Student: A histidine from the motif that gives this target its name sits in the binding site. The target is a eukaryotic HIT domain-containing protein, and the binder is a nanobody, numbered sequentially along its chain.

Target: MADSEKEATEAPTIFDKIIKKEIPSTVVYEDDKVLAFRDIAPQAPTHILIIPKIKDGLSGLSKAEERHVEILGHLLYIAKLVAKQEGLGDGFRIVINDGNDAGQSVYHLHVHLLGGRQMNWPPG

Starting binder: QLQLVESGGGLVQAGGSLRLSCTASGSTAPNGWFRQGPGKEREFVAYIMWSDGSTYYADSVKGRFTISRDNAKNTLYLQMNSLKSEDTAVYYCAASDSLSYDDAVWGKGTRVTVSS

This is the structural model for those sequences.
């Protein structure tokens, strides 16, 4: 009940349409909690977005509470599995943008997985 | 100096119609409309996919709003019909090649107020 009411009152995002398969995407991994799909404008040879399928108030990482530890751990684990599937044995980077100064614009937690080239340092 | 400029906002009666425009300078191609109501997070309204022109809408506006573009004018439109008081918001256009919009260029917004 509470989870349903939270979802009904949360601001819709474009990711809702991707999860429902209304906007086409190239899915690379999916389970009951997580969806991973290719970015349509990749910033690296591999650029995948990894998101929780149920937002549960996770508009960004800064909104995480202790009850979210399991889904956050699962997101990172899936990033590692997908990196292996994508052949990123020489390395990869993950990015979570939180808030305006980090450039976050879709308020549904998403993890960028980037790889397939030498990554720049410092980031940003 | 890429910029998006929204226009066409204003005060309108419930049941009325309004057409928003978003004109981009330079090579930016706007492709999304978002809105933020009082005390709420910014939410998705409509998206047009550059590659094939497919259009997508938030459930709350589907059937009432139409997104379209004029590539020659580098302008994105939102036709809003059958307006309701809950459509009152500041409307933003955005340009992003990514569905995350994390690289987006945002307009400054145009206010729409729907009165009863």

What meets that histidine?

Tutor: Target H110 is met by binder D102, which hydrogen-bonds to it and to target H112 and N97. Nearby, binder L99 rests against target I18 and I40, and binder S98 hydrogen-bonds to target D39. All structures and binding effects here are computed predictions, not laboratory measurements.

Student: Is the binder weaker or stronger with L99→I and D103→G?

Tutor: Stronger, by prediction, and both mutations are kept. I99 trades target I18 for I14 and F37, retains I40, and bonds to D39 through its backbone. Binder D103 only grazed target Q43, whereas the glycine makes a backbone hydrogen bond with target G103. Glycine's flexibility may permit that approach, but either mutation could supply the gain.

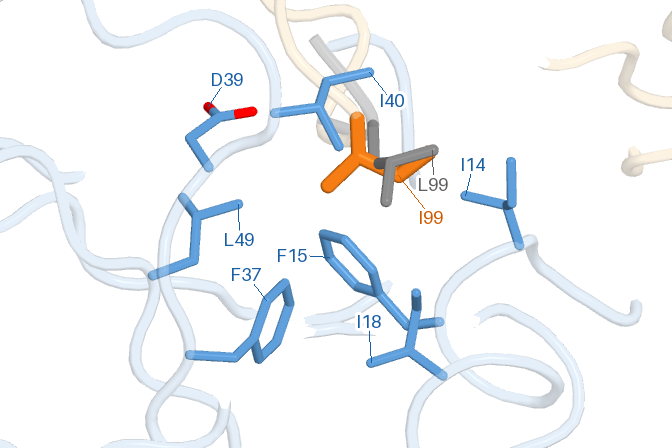
L99→I is shown with the old side chain gray, the new one orange, and target residues including I14, F37 and I40 blue. Dashes in these pictures mark polar contacts in a single prediction; only those that persist from model to model count as bonds in the text.

Student: Where does the mutant with P30→L, N31→M, D97→N and Y101→F stand against the best design so far?

Tutor: Ahead in predicted binding, so all four carry forward. L30 reaches target I40, where proline had no lasting contact, and F101 adds target I14 while preserving the backbone bond to S105. N97 adds a backbone bond with target A41, while position 31 still has no stable partner. Covering more hydrophobic surface plausibly helps, though no mutation is isolated.

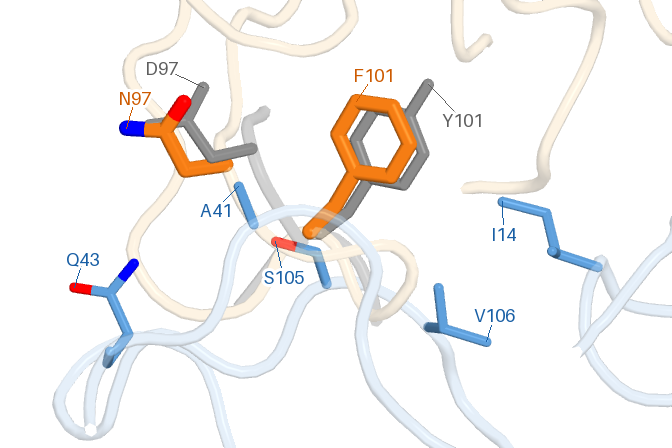
D97→N and Y101→F are shown with target I14, A41, Q43 and S105.

Student: Are A29→P and M49→F enhancing, neutral or detrimental?

Tutor: Neutral for predicted affinity, and neither is kept. P29 settles against target A41, which alanine only brushed, and F49 adds target I23 to methionine's contact with I40. Losses elsewhere, including binder F101's contact with target I14, may offset this.

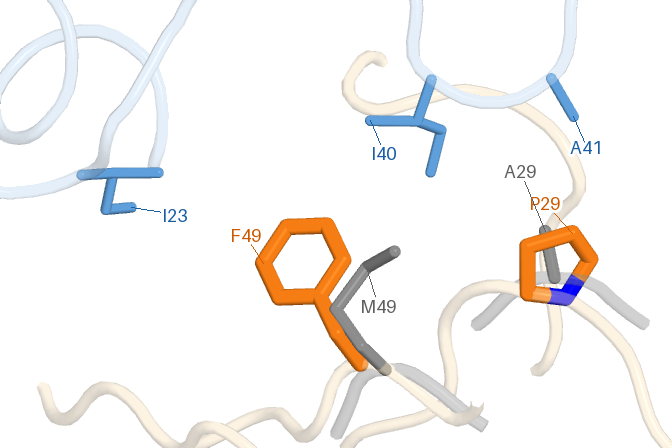
M49→F and A29→P appear beside target I23, I40 and A41.

Student: Are Y56→M, S98→T, I99→V and F101→Y likely to hurt the interaction?

Tutor: Yes, severely, according to the prediction. Previously, Y56 lay against target I23 and P24, S98 bonded to target D39, and I99 and F101 shared target I14. The mutant cannot be placed reliably on the target, so there are no new contacts to interpret.

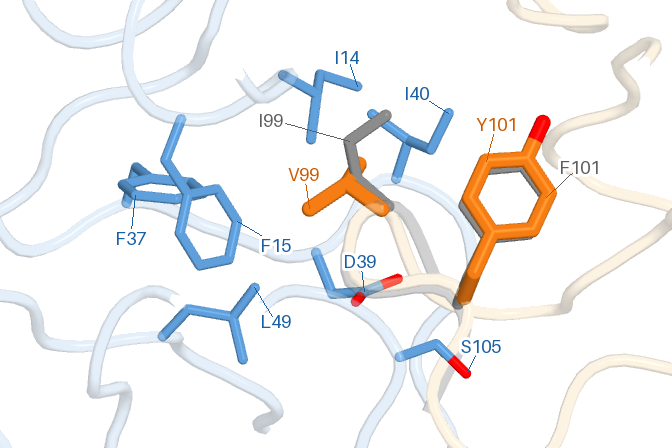
I99→V and F101→Y are shown with target I14, F37, I40 and S105.

Student: Following M49→F and S96→A, how does the binder compare with the best design so far?

Tutor: It is expected to bind comparably and is not adopted. F49 again spans target I23 and I40, but binder Y47 loses I23, perhaps just exchanging one contact for another. Position 96 has no persistent contact either way.

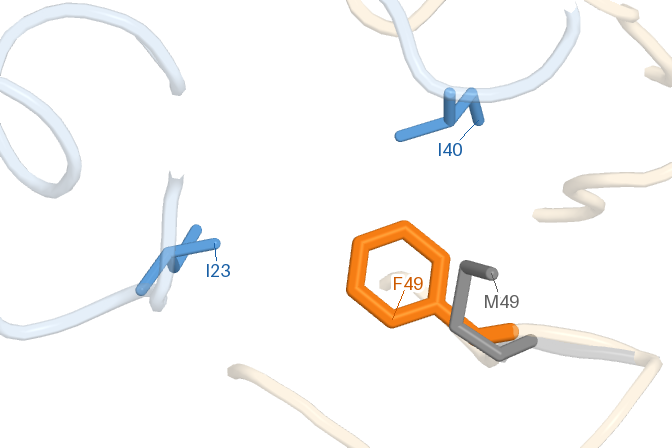
M49→F appears with target I23 and I40.

Student: Do S98→N, S100→V, F101→W and D102→E push affinity up or down?

Tutor: Far down in the prediction, with no dependable binding arrangement. D102 had bonded to target N97, H110 and H112, with binder S100 also against H110. Glutamate keeps the charge but may be too long for that pocket, although any of the four mutations could be responsible.

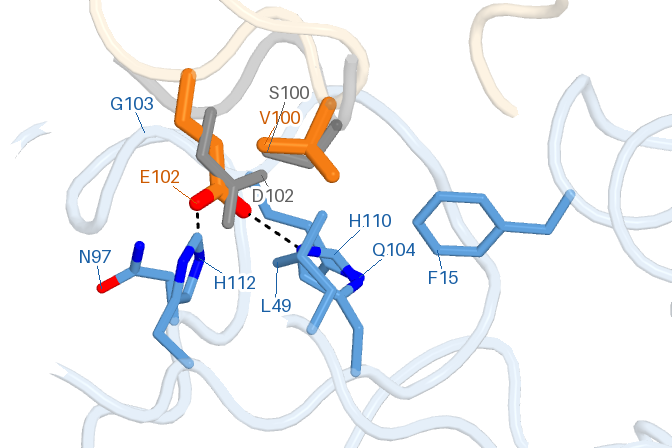
D102→E and S100→V are shown with target L49, N97, H110 and H112.

Student: Weaker or stronger with A29→P and F101→W?

Tutor: Neither, as modelled, so the best design so far stands. W101 keeps phenylalanine's contacts with target I14 and S105 and adds V106, while P29 meets target A41. Binder D102 loses its bond to the target S105 backbone, one of several losses that may cancel the gains.

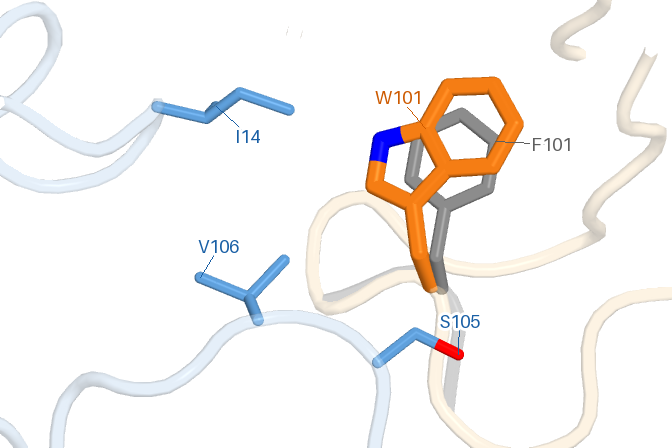
F101→W appears beside target I14, S105 and V106.

Student: Where does the mutant with M49→N and S96→A stand?

Tutor: Ahead in predicted binding, and it becomes the best design so far. N49 only skims target I40, where methionine packed, and A96 has no lasting contact. Binder N97 shifts its backbone bond from target A41 to Q43, and binder I99 gains packing on target D39 and I40 while leaving I18. Since S96→A brought no gain alongside F49, the smaller, polar N49 seems the likelier cause, perhaps by letting the neighbouring loop settle.

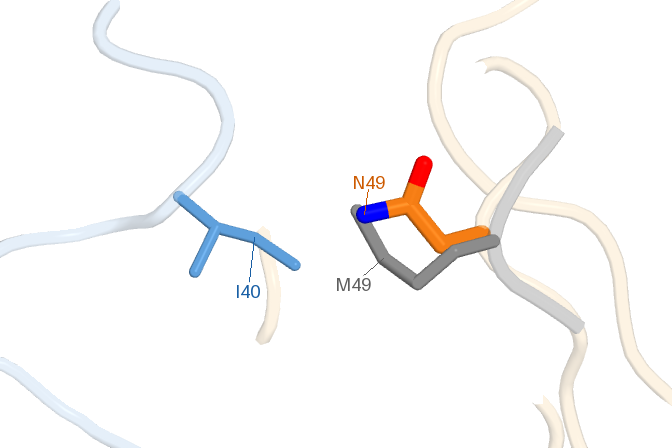
M49→N is shown with target I40.

Student: How would you classify S51→E with N97→E?

Tutor: Neutral in computed affinity, and not carried forward. Position 51 still has no steady partner, and E97 keeps the bond to target Q43. That bond uses the binder's backbone, which may explain the tolerance.

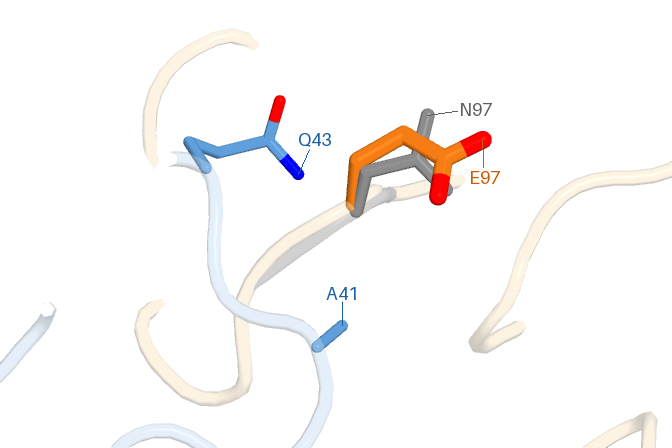
N97→E appears with target A41 and Q43.

Student: Would L30→T and F101→W hurt binding?

Tutor: Yes, they are predicted to. T30 still touches target I40 but offers less hydrophobic surface, and W101 now gains target V106 at the expense of I14. Tryptophan was tolerated in an earlier mutant, so the cost may come from threonine or from the changed surroundings.

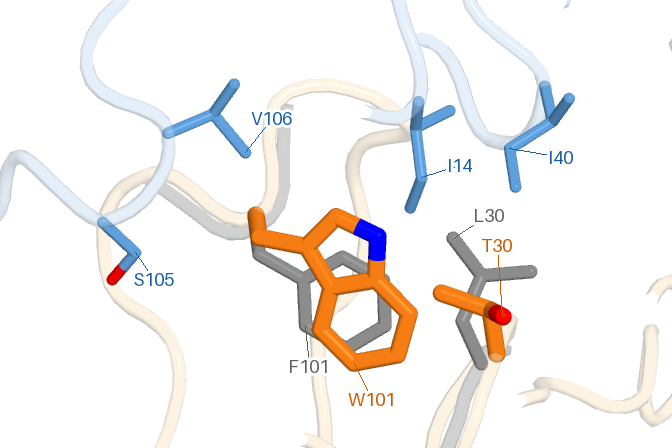
F101→W and L30→T are shown with target I14, I40, S105 and V106.

Student: How does the binder compare after L30→P, S54→K, N97→D and I99→Y?

Tutor: It is predicted to bind far worse. P30 gives up target I40, and position 54 remains without a stable contact. D97 engages target A41 and Q43, while Y99 leaves target I14 and reaches I18, F37 and the P24 backbone. Binder F101 also loses I14. The bulky tyrosine may displace the loop, but the blame cannot be apportioned.

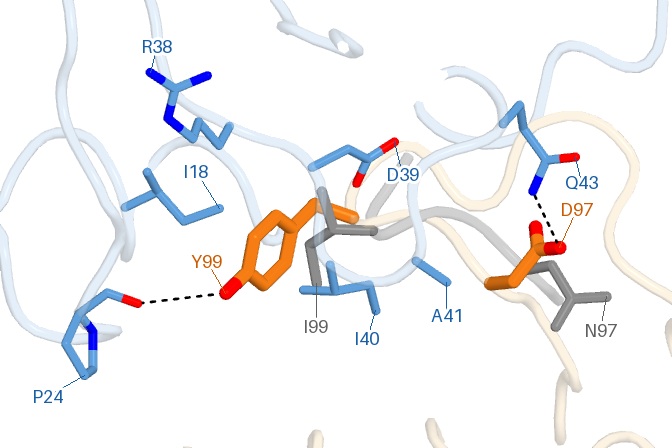
I99→Y and N97→D appear with target I18, P24, D39, I40, A41 and Q43.

Student: Which way do Y56→L and N97→Y move affinity?

Tutor: Sharply down, by prediction. L56 retains target I23 but exchanges P24 for I14 and K17, and binder Y57 loses its backbone bond to K17. Y97 adds packing against target Q43. The flat ring at 56 may have held that edge of the interface in place, though Y97 could also contribute.

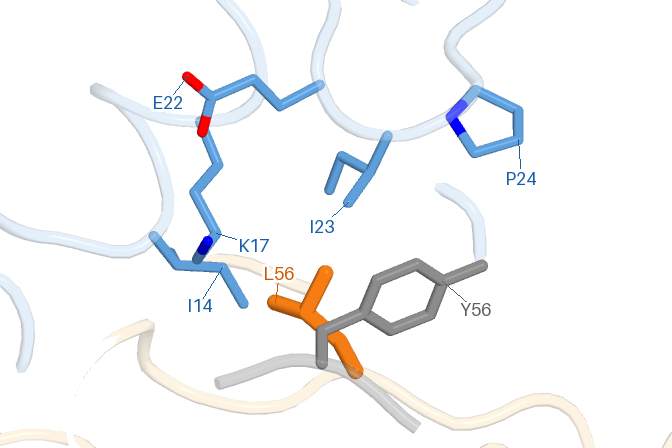
Y56→L is shown with target I14, K17, I23 and P24.

Student: Is the binder weaker or stronger with just I99→V and F101→Y?

Tutor: Much weaker, as computed. The shorter V99 loses packing on target I14 and D39 and touches I18 and F37 instead. Y101 keeps phenylalanine's contacts, but the loop's bonds from N97 to target Q43 and from D102 to target S105 disappear. This pair may also account for the earlier loss in the mutant that included it.

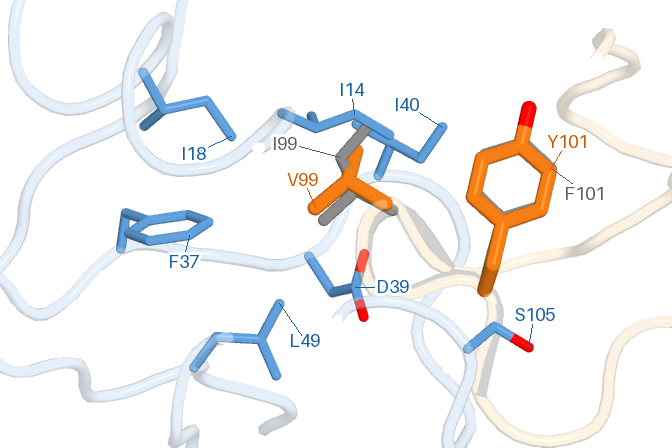
I99→V and F101→Y appear with target I14, I18, F37, I40 and S105.

Student: Where do S51→E and N97→G leave the binder?

Tutor: Behind the best design so far in predicted binding. G97 preserves the backbone bond to target Q43, though binder W106 comes off target S105. S51→E was tolerated alongside E97, which points to the glycine, possibly because it loosens the loop.

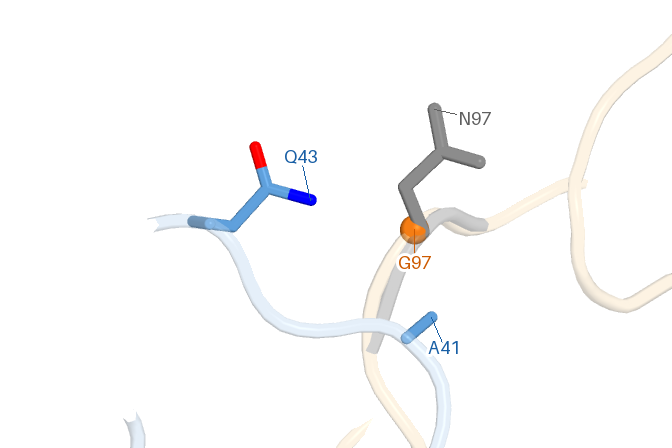
N97→G is shown beside target A41 and Q43.

Student: Are I99→M and S100→V enhancing, neutral or detrimental?

Tutor: Strongly detrimental to modelled affinity. M99 shifts from target I14 toward I18 and F37, and V100 adds target F15 and L49 to serine's contact with H110. Meanwhile, binder D102 loses its packing on target N97 and its bond to S105. The new hydrophobic contacts may come at the price of the loop's fit.

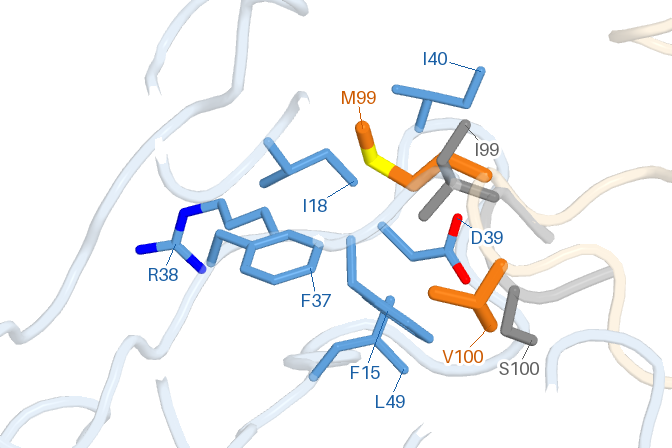
I99→M and S100→V appear with target F15, I18, F37, I40 and L49.

Student: Are S98→K and D102→H likely to harm the interaction?

Tutor: Yes, the predicted loss is large, and no trustworthy bound structure emerges. S98 had bonded to target D39, and D102 to target N97, H110 and H112. A histidine ring probably cannot replace a compact carboxylate there, though the long lysine may also interfere.

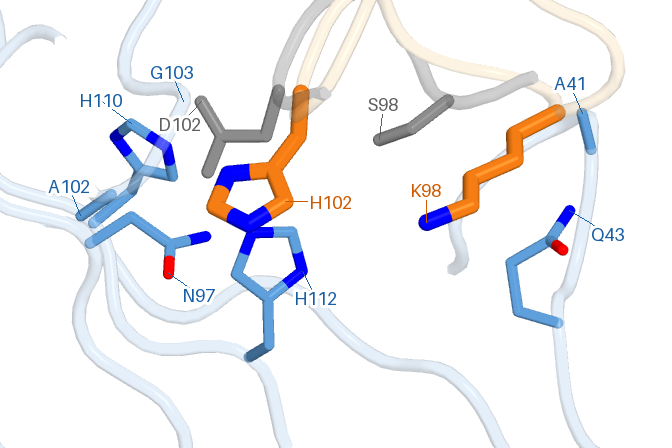
D102→H and S98→K are laid onto the earlier design's pose, with target Q43, N97, H110 and H112.

Student: Which design is best overall?

Tutor: The one carrying P30→L, N31→M, M49→N, S96→A, D97→N, L99→I, Y101→F and D103→G. It is predicted to bind far better than the start, with a confidently modelled interface.

Final binder: QLQLVESGGGLVQAGGSLRLSCTASGSTALMGWFRQGPGKEREFVAYINWSDGSTYYADSVKGRFTISRDNAKNTLYLQMNSLKSEDTAVYYCAAANSISFDGAVWGKGTRVTVSS

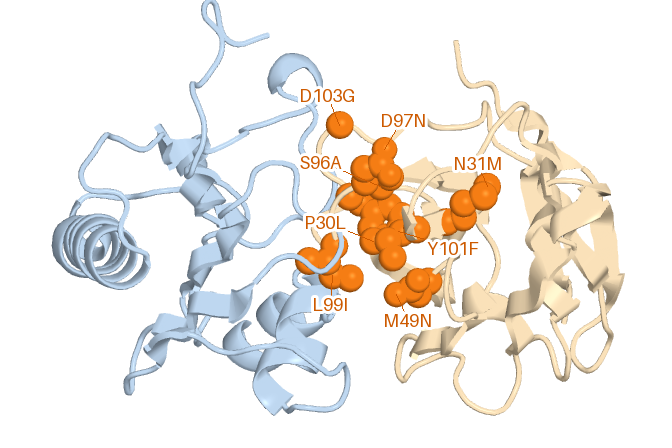
The whole final complex shows the target in pale blue, the binder in pale orange, and side chains that differ from the start as orange spheres.

Student: So what does this target want from a binder?

Tutor: The predictions favor a closely fitted loop from binder positions 97 to 103. It places a short acid, D102, against target N97, H110 and H112, with small serines at 98 and 100 meeting target D39 and H110. Binder G103 supplies a backbone bond, as does position 97, where asparagine or glutamate serves.

They also favor hydrophobic cover for the target's isoleucines: binder I99 on I14 and I40, binder F101 on I14, binder L30 on I40, and binder Y56 on I23 and neighbouring P24. At binder position 49, asparagine fares better than phenylalanine despite touching less.

The predictions argue against glycine at 97 and against replacing Y56, S98, I99, S100 or D102, although those replacements always came with other mutations. Extra contacts alone are no reason to expect tighter binding, especially when the loop gives up existing bonds to make them.